# Fitting a nanobody to a bacterial DUF6984 protein

How do you cover an exposed tryptophan when acidic side chains lie close by? The ring favors nonpolar company, while the carboxylates need polar partners to replace any water they lose. That is the problem posed by this site on a bacterial DUF6984 domain-containing protein. All structures and outcomes here are model predictions, and experiments could tell a different story.

Target sequence: MELNRKPTNQEVKLITLLLDKSGLSFPDDWYKKLLVCQINDGEMRSLHLFPEGKIIENRSFGEQISEYQFKDSDGVDVIVSLNIDDNGELFELDIWKTNFEKLIQLPD

Starting nanobody: EVQLVESGGGLVQAGGSLRLSCAASGFTFSESNMGWYRQAPGKQRVVVASILTGGTAEYPDSVKGRFTISRDNAKNTVYLQMNSLKPEDTAVYYCAKITGAYSKHGHWGQGTQVTVSS

Co-folded model of the target and the binder:
Amino acid sequence: MELNRKPTNQEVKLITLLLDKSGLSFPDDWYKKLLVCQINDGEMRSLHLFPEGKIIENRSFGEQISEYQFKDSDGVDVIVSLNIDDNGELFELDIWKTNFEKLIQLPD
Amino acid sequence: EVQLVESGGGLVQAGGSLRLSCAASGFTFSESNMGWYRQAPGKQRVVVASILTGGTAEYPDSVKGRFTISRDNAKNTVYLQMNSLKPEDTAVYYCAKITGAYSKHGHWGQGTQVTVSS
């Protein structure tokens, strides 16, 4: 039931980059209580985001606030989107490898 | 309102070809990533082609070399050329505006049936 965990350092760095690109203000310690759950998306490693350690069901997508594009180790384009829910809270890190194969490596 | 209308499906013998079309409206087509998905009876909808705004196309191995996605930004249309069709290609094919790795944020057409007879 509980597959939720703390984000890895790589995940925090990626979300930080996307928060910076969004231009929105979030508390400096947003990551300290964040829980994440990997989405079953064919190992592209997208995450559900649970700010403040609060596991709330029935949250609704609000909007994408930023995106970032990189190339995986095999040269395939990967598009990462940071999404908030309809209350403005961190909701989802969507990682789309554009050939829909598994992600080889998160960027450093 | 986003609208996606697929056409070109039908019944075809194995080894045959079909060309699907998808007319898009209600959004800036040239700035949108597009794709084709299919759903066989009793199975989940899966991707068979994606095309980025710059024209880069990607395919899963199951259709690579047989299927070709293309776009015409002047006509707001995306195409799927399907060659060397096999009975396992039988499915409803959906045109999609792709917003991420999975479809809960995306927009879908109503689908067009492709049936490949042996």
């Amino acid at each position: 039931m509980e597959l939720n965990r703390k984000p890895t350092n790589q995940e925090v760095k990626l979300i930080t980059l996307l928060l910076d690109k969004s231009g929105l203000s979030f508390p400096d310690d947003w990551y300290k209580k964040l829980l994440v759950c990997q989405i079953n998306d064919g190992e592209m490693r997208s995450l559900h985001l649970f700010p403040e350690g609060k596991i709330i069901e029935n949250r609704s997508f609000g909007e994408q606030i930023s995106e970032y594009q990189f190339k995986d180790s095999d040269g395939v384009d990967v598009i990462v989107s940071l999404n908030i829910d309809d209350n403005g809270e961190l909701f989802e890190l969507d990682i789309w490898k554009t050939n829909f194969e598994k992600l080889i490596q998160l960027p450093d | 309102e986003v609208q996606l209308v697929e056409s070109g499906g039908g019944l075809v013998q194995a080894g045959g070809s079909l060309r699907l079309s998808c007319a898009a409206s209600g959004f800036t087509f040239s700035e949108s990533n597009m794709g084709w998905y299919r759903q066989a009876p009793g199975k989940q909808r899966v991707v068979v082609a994606s095309i980025l705004t710059g024209g880069t196309a990607e395919y899963p191995d199951s259709v690579k070399g047989r299927f070709t996605i293309s776009r015409d930004n002047a006509k707001n249309t995306v195409y799927l050329q399907m060659n060397s069709l096999k009975p396992e290609d039988t499915a409803v094919y959906y045109c999609a505006k792709i917003t991420g790795a999975y479809s809960k944020h995306g927009h879908w057409g109503q689908g067009t049936q492709v049936t490949v007879s042996s």

Numbering runs sequentially along each chain, without an antibody scheme. Initially, binder residues N33, S50, L52, I98 and A101 surround target W96, while binder Y102 and H105 hydrogen-bond to target E92. Every change is made to the best binder so far, called the template, and only improvements carry forward.

## S50W and H105I

Problem: Is S50W with H105I an upgrade?

Solution: No, a large predicted downgrade. In the template, CDR2's S50 touches target W96 and hydrogen-bonds to the target backbone at T98, while CDR3's H105 meets target F61 and E92. The new design cannot be placed reliably. Crowding or lost hydrogen bonds could be responsible, but neither change is isolated.

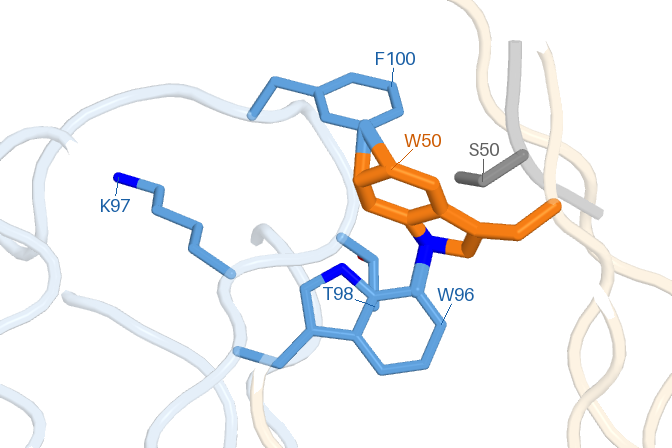
S50W near target W96, T98 and F100, with the old side chain gray, the new one orange and target residues blue. These views use one predicted model apiece and draw its polar contacts as dashes; the discussion ignores those that don't recur across predictions.

## S50M and H105R

Problem: Would you expect S50M with H105R to help the binder engage?

Solution: No, the pair is predicted to hinder engagement. Arginine could in principle pair with target E92, but no dependable binding arrangement emerges. Either longer side chain may fit poorly.

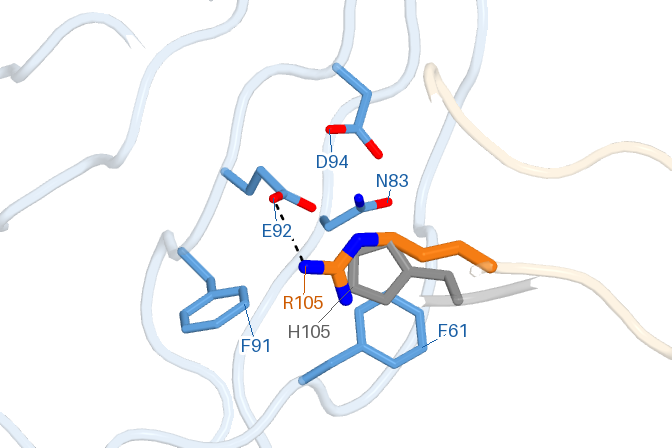
H105R beside target F61, E92 and D94.

## E58K

Problem: Which binds more tightly, the E58K design or the template?

Solution: The template, by a wide predicted margin. E58 in CDR2 rests against target loop residues T98 and N99; with lysine, the binder's placement becomes uncertain. Positive charge evidently does not help everywhere on this acidic site.

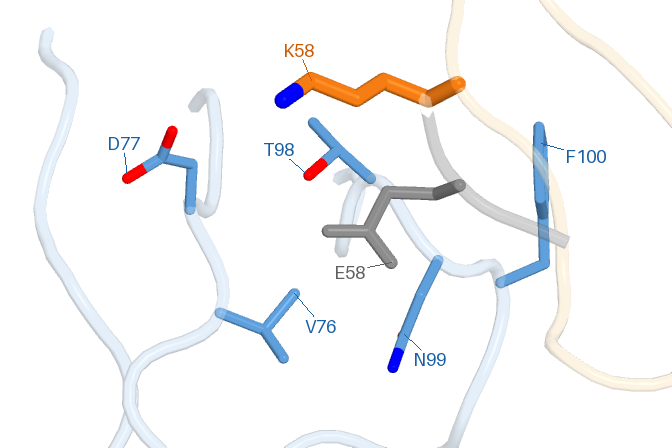
E58K near target T98 and N99.

## A101I

Problem: Is A101I an upgrade?

Solution: No, a computed downgrade. A101 in CDR3 nestles against target M44 and W96, its backbone hydrogen-bonded to target D94. The isoleucine design finds no convincing fit, suggesting too little room for a branched side chain.

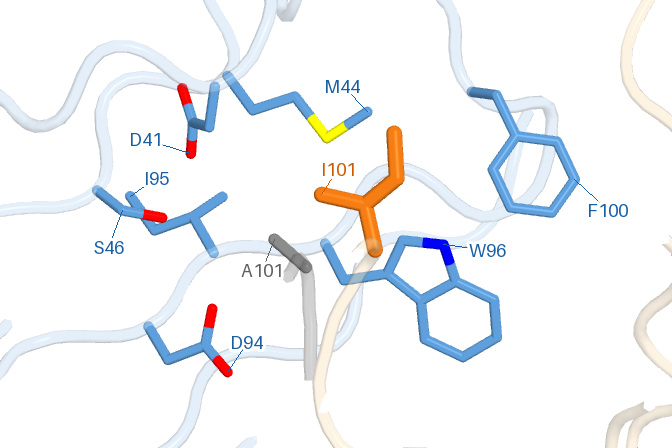
A101I among target M44, D94 and W96.

## Y102W

Problem: Would you expect Y102W to help engagement?

Solution: No, it is expected to hinder it. The CDR3 tyrosine contacts target I39 and hydrogen-bonds to target E92. Tryptophan leaves the complex poorly defined, perhaps because it is larger and lacks the hydroxyl.

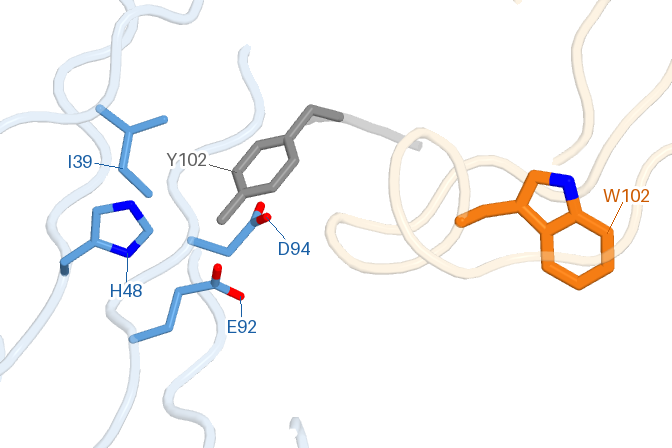
Y102W laid onto the template's pose, near target I39, E92 and D94.

## S50G

Problem: Which binds more tightly, the S50G design or the template?

Solution: The template does, in the prediction. Glycine removes the side chain that meets target W96 and T98, and no reliable placement remains. Serine may supply both a snug polar fit and a less flexible backbone.

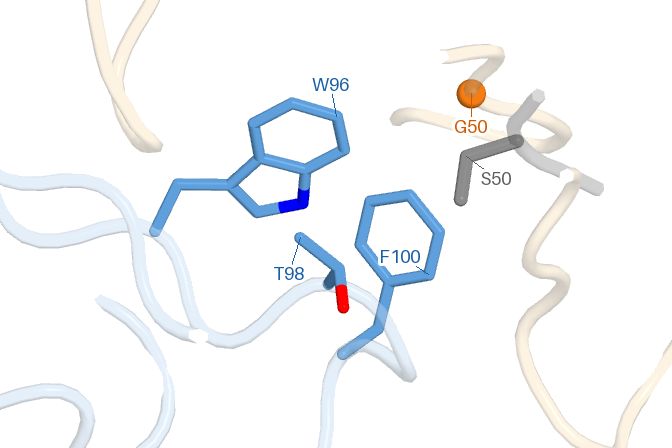
S50G beside target W96, T98 and F100.

## N33H

Problem: Is N33H an upgrade?

Solution: Yes, a predicted upgrade, and it joins the template. Histidine keeps this CDR1 position against target W96 and adds a hydrogen bond to target E67. A polar ring plausibly suits both the aromatic and the acidic neighbor. Meanwhile, binder Y102 shifts from target I39 to D41.

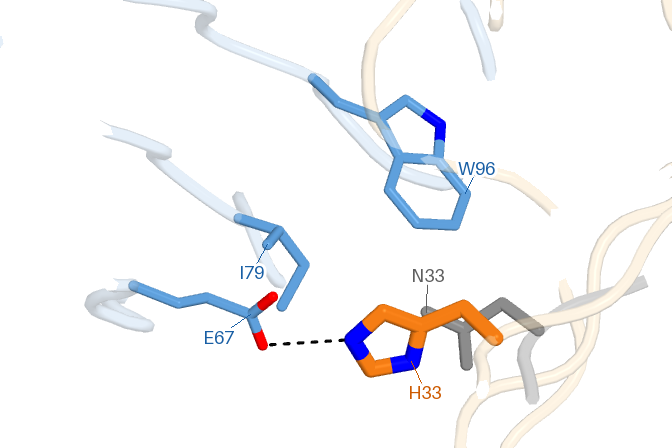
N33H with target E67, I79 and W96.

## G54D

Problem: Would you expect G54D to help engagement?

Solution: No, modelled engagement seems unaffected, so the template keeps glycine. G54 in CDR2 has no lasting target contact, and aspartate only grazes target Q69, probably too lightly to matter.

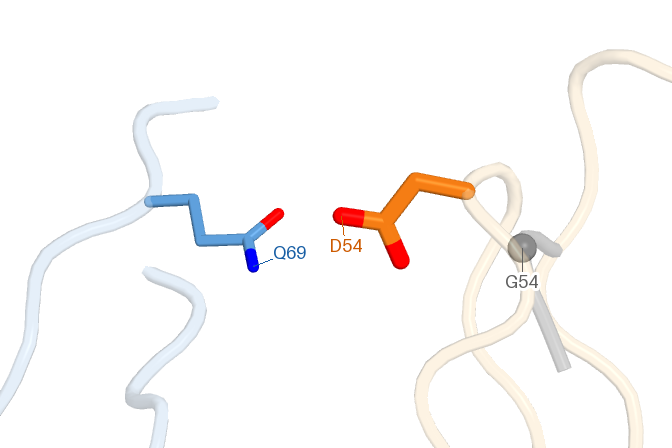
G54D near target Q69.

## S50K

Problem: Which binds more tightly, the S50K design or the template?

Solution: The template is predicted to bind far more tightly. Lysine puts a long, charged chain where serine meets target W96 and T98, and the docking becomes unreliable. Together with the earlier replacements, this suggests a space sized for serine.

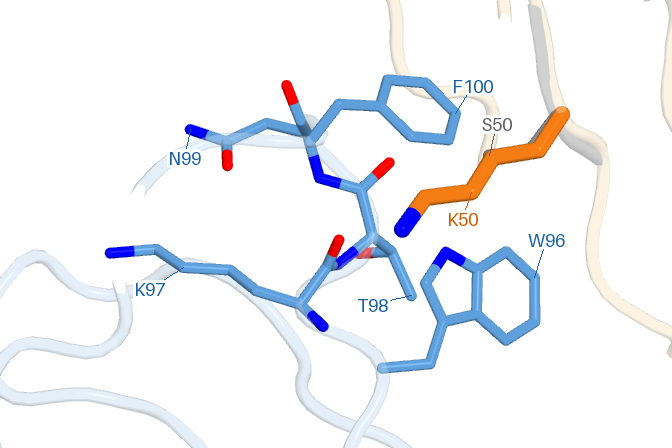
S50K laid onto the template's pose, beside target W96, T98 and F100.

## T99N

Problem: Is T99N an upgrade?

Solution: Yes, a computed upgrade that carries forward. This CDR3 position trades a glancing contact with target D94 for equally light ones with target F61 and Q64. The benefit may be indirect, since binder K104 now lies against target D94 and forms a salt bridge with it.

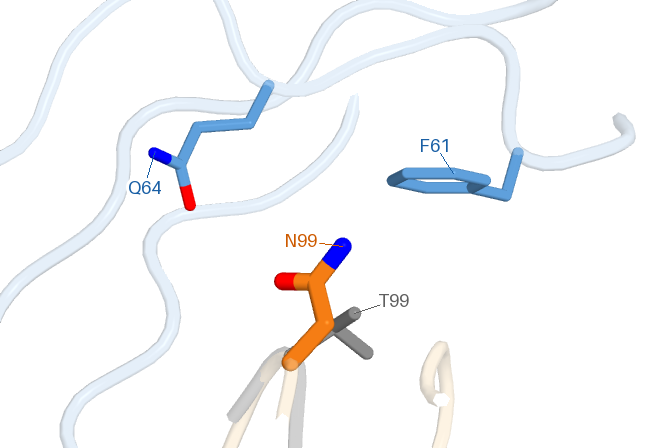
T99N near target F61 and Q64.

## Y102L

Problem: Would you expect Y102L to help engagement?

Solution: No, it is predicted to hinder it. The template's tyrosine now touches target D41, M44 and F100. Leucine instead settles against target I39, E92 and D94, with a backbone hydrogen bond to D94. Binder K104 loses its salt bridges to both acids, which likely outweighs the new contacts.

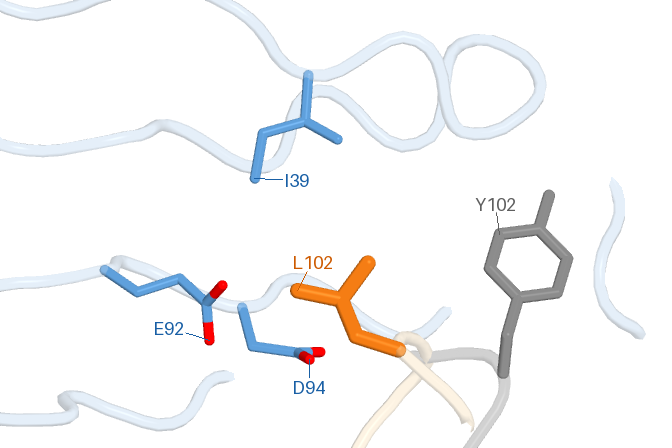
Y102L near target I39, E92 and D94, with the old binder laid onto the new pose.

## E58G and A101P

Problem: Which binds more tightly, the design with E58G and A101P or the template?

Solution: The template, by a large computed margin. Glycine only skims target T98 and F100, where glutamate rests against target T98 and N99. Proline contacts target I95 and W96 but loses alanine's backbone hydrogen bond to target D94, as expected without an amide hydrogen. Binder K104 also lets go of D94. Either change could drive the loss.

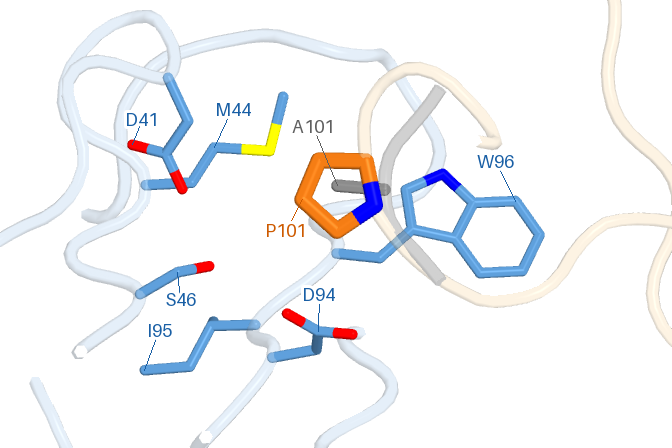
A101P beside target D94, I95 and W96.

## Y102E

Problem: Is Y102E an upgrade?

Solution: No, a predicted downgrade. Glutamate gives up tyrosine's contacts with target M44 and F100 and scarcely reaches target D41, which may repel it. Binder K104 also loses its close packing with target D94.

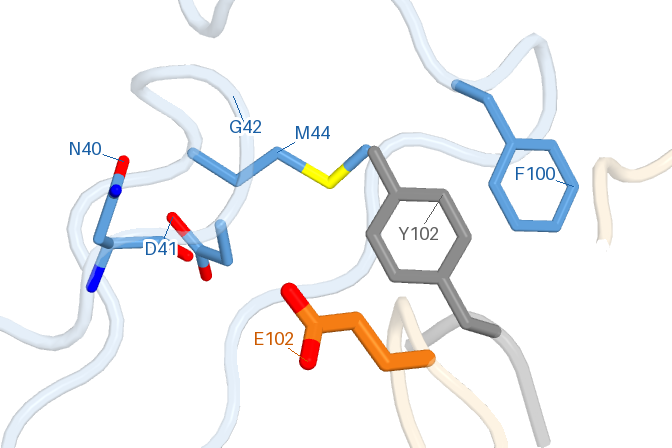
Y102E near target D41, M44 and F100.

## K104L

Problem: Would you expect K104L to help engagement?

Solution: No, modelled engagement suffers. The CDR3 lysine forms salt bridges with target E92 and D94, whereas neutral leucine merely brushes E92. Binder Y102 also leaves target M44 and F100, suggesting that the charge pairing helps position the loop.

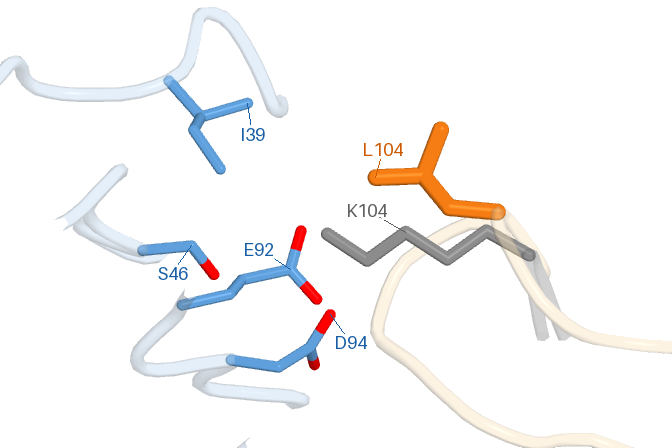
K104L beside target E92 and D94.

## T56I and S103N

Problem: Which binds more tightly, the design with T56I and S103N or the template?

Solution: The new design is predicted to, and it becomes the template. In CDR2, T56 lightly touches target D77, and isoleucine adds only a faint contact with target K71. Neither residue at CDR3 position 103 makes steady target contact. These contacts do not explain the gain, and neither change can take sole credit.

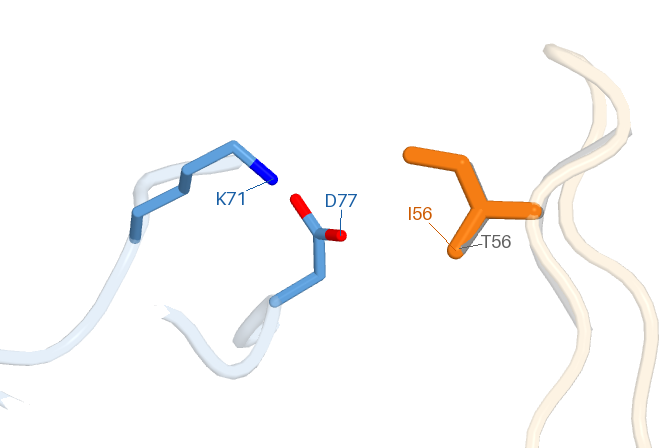
T56I near target K71 and D77.

## Y102N

Problem: Is Y102N an upgrade?

Solution: No, a computed downgrade. Tyrosine leans on target M44 and F100, while asparagine, probably too short and polar for that patch, finds no steady partner. Binder S50 regains its hydrogen bond to target T98, but binder D61 approaches the like-charged target E101.

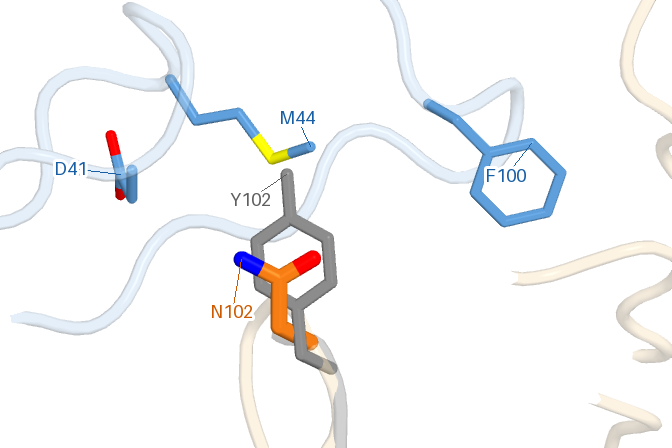
Y102N with target D41, M44 and F100.

## H105T

Problem: Would you expect H105T to help engagement?

Solution: No, it is predicted to hinder it severely. Threonine keeps histidine's contact with target F61 but loses both packing and hydrogen bonding with target E92, presumably for lack of reach. Binder Y102 also slips from target M44 and F100 to I39.

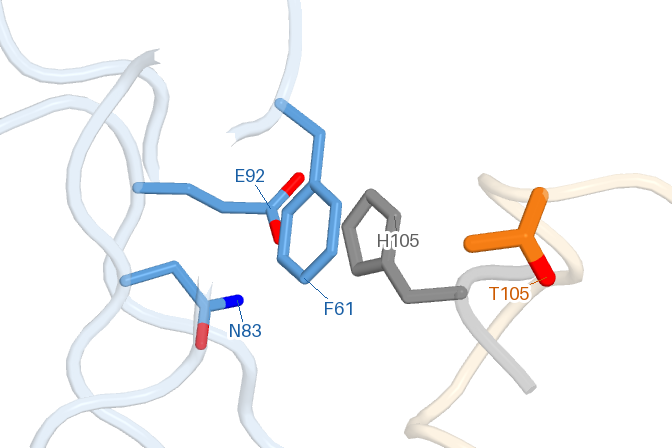
H105T among target F61, N83 and E92.

## The resulting nanobody

The best design carries N33H, T56I, T99N and S103N. It fares far better than the starting nanobody in the predictions, and its interface is modelled with confidence.

Final sequence: EVQLVESGGGLVQAGGSLRLSCAASGFTFSESHMGWYRQAPGKQRVVVASILTGGIAEYPDSVKGRFTISRDNAKNTVYLQMNSLKPEDTAVYYCAKINGAYNKHGHWGQGTQVTVSS

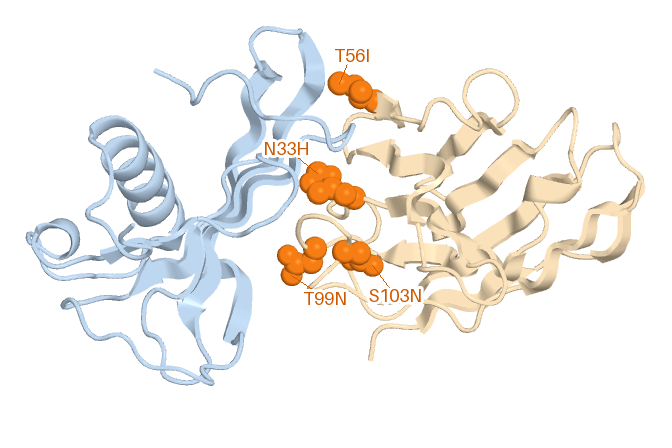
The whole final complex, with the target pale blue, the binder pale orange and side chains that differ from the start as orange spheres.

## What this target wants

The predictions favor a close fit around target W96, supplied by binder H33, S50, L52, I98 and A101. Keep serine at 50 and alanine at 101, where space appears tight. Histidine at 33 both meets the tryptophan and hydrogen-bonds to target E67.

At target E92 and D94, they favor well-placed charges and hydrogen-bond donors: binder K104 pairs with both acids, H105 bonds to E92, and the A101 backbone bonds to D94. Binder N99 adds a hydrogen bond to target Q64 in the final model. Tyrosine at binder position 102, against target M44 and F100, beats every replacement tried.

On the binder, the predictions argue against bulk or glycine at 50, isoleucine at 101, lysine at 58, and side chains at 104 or 105 that cannot engage the target's acids.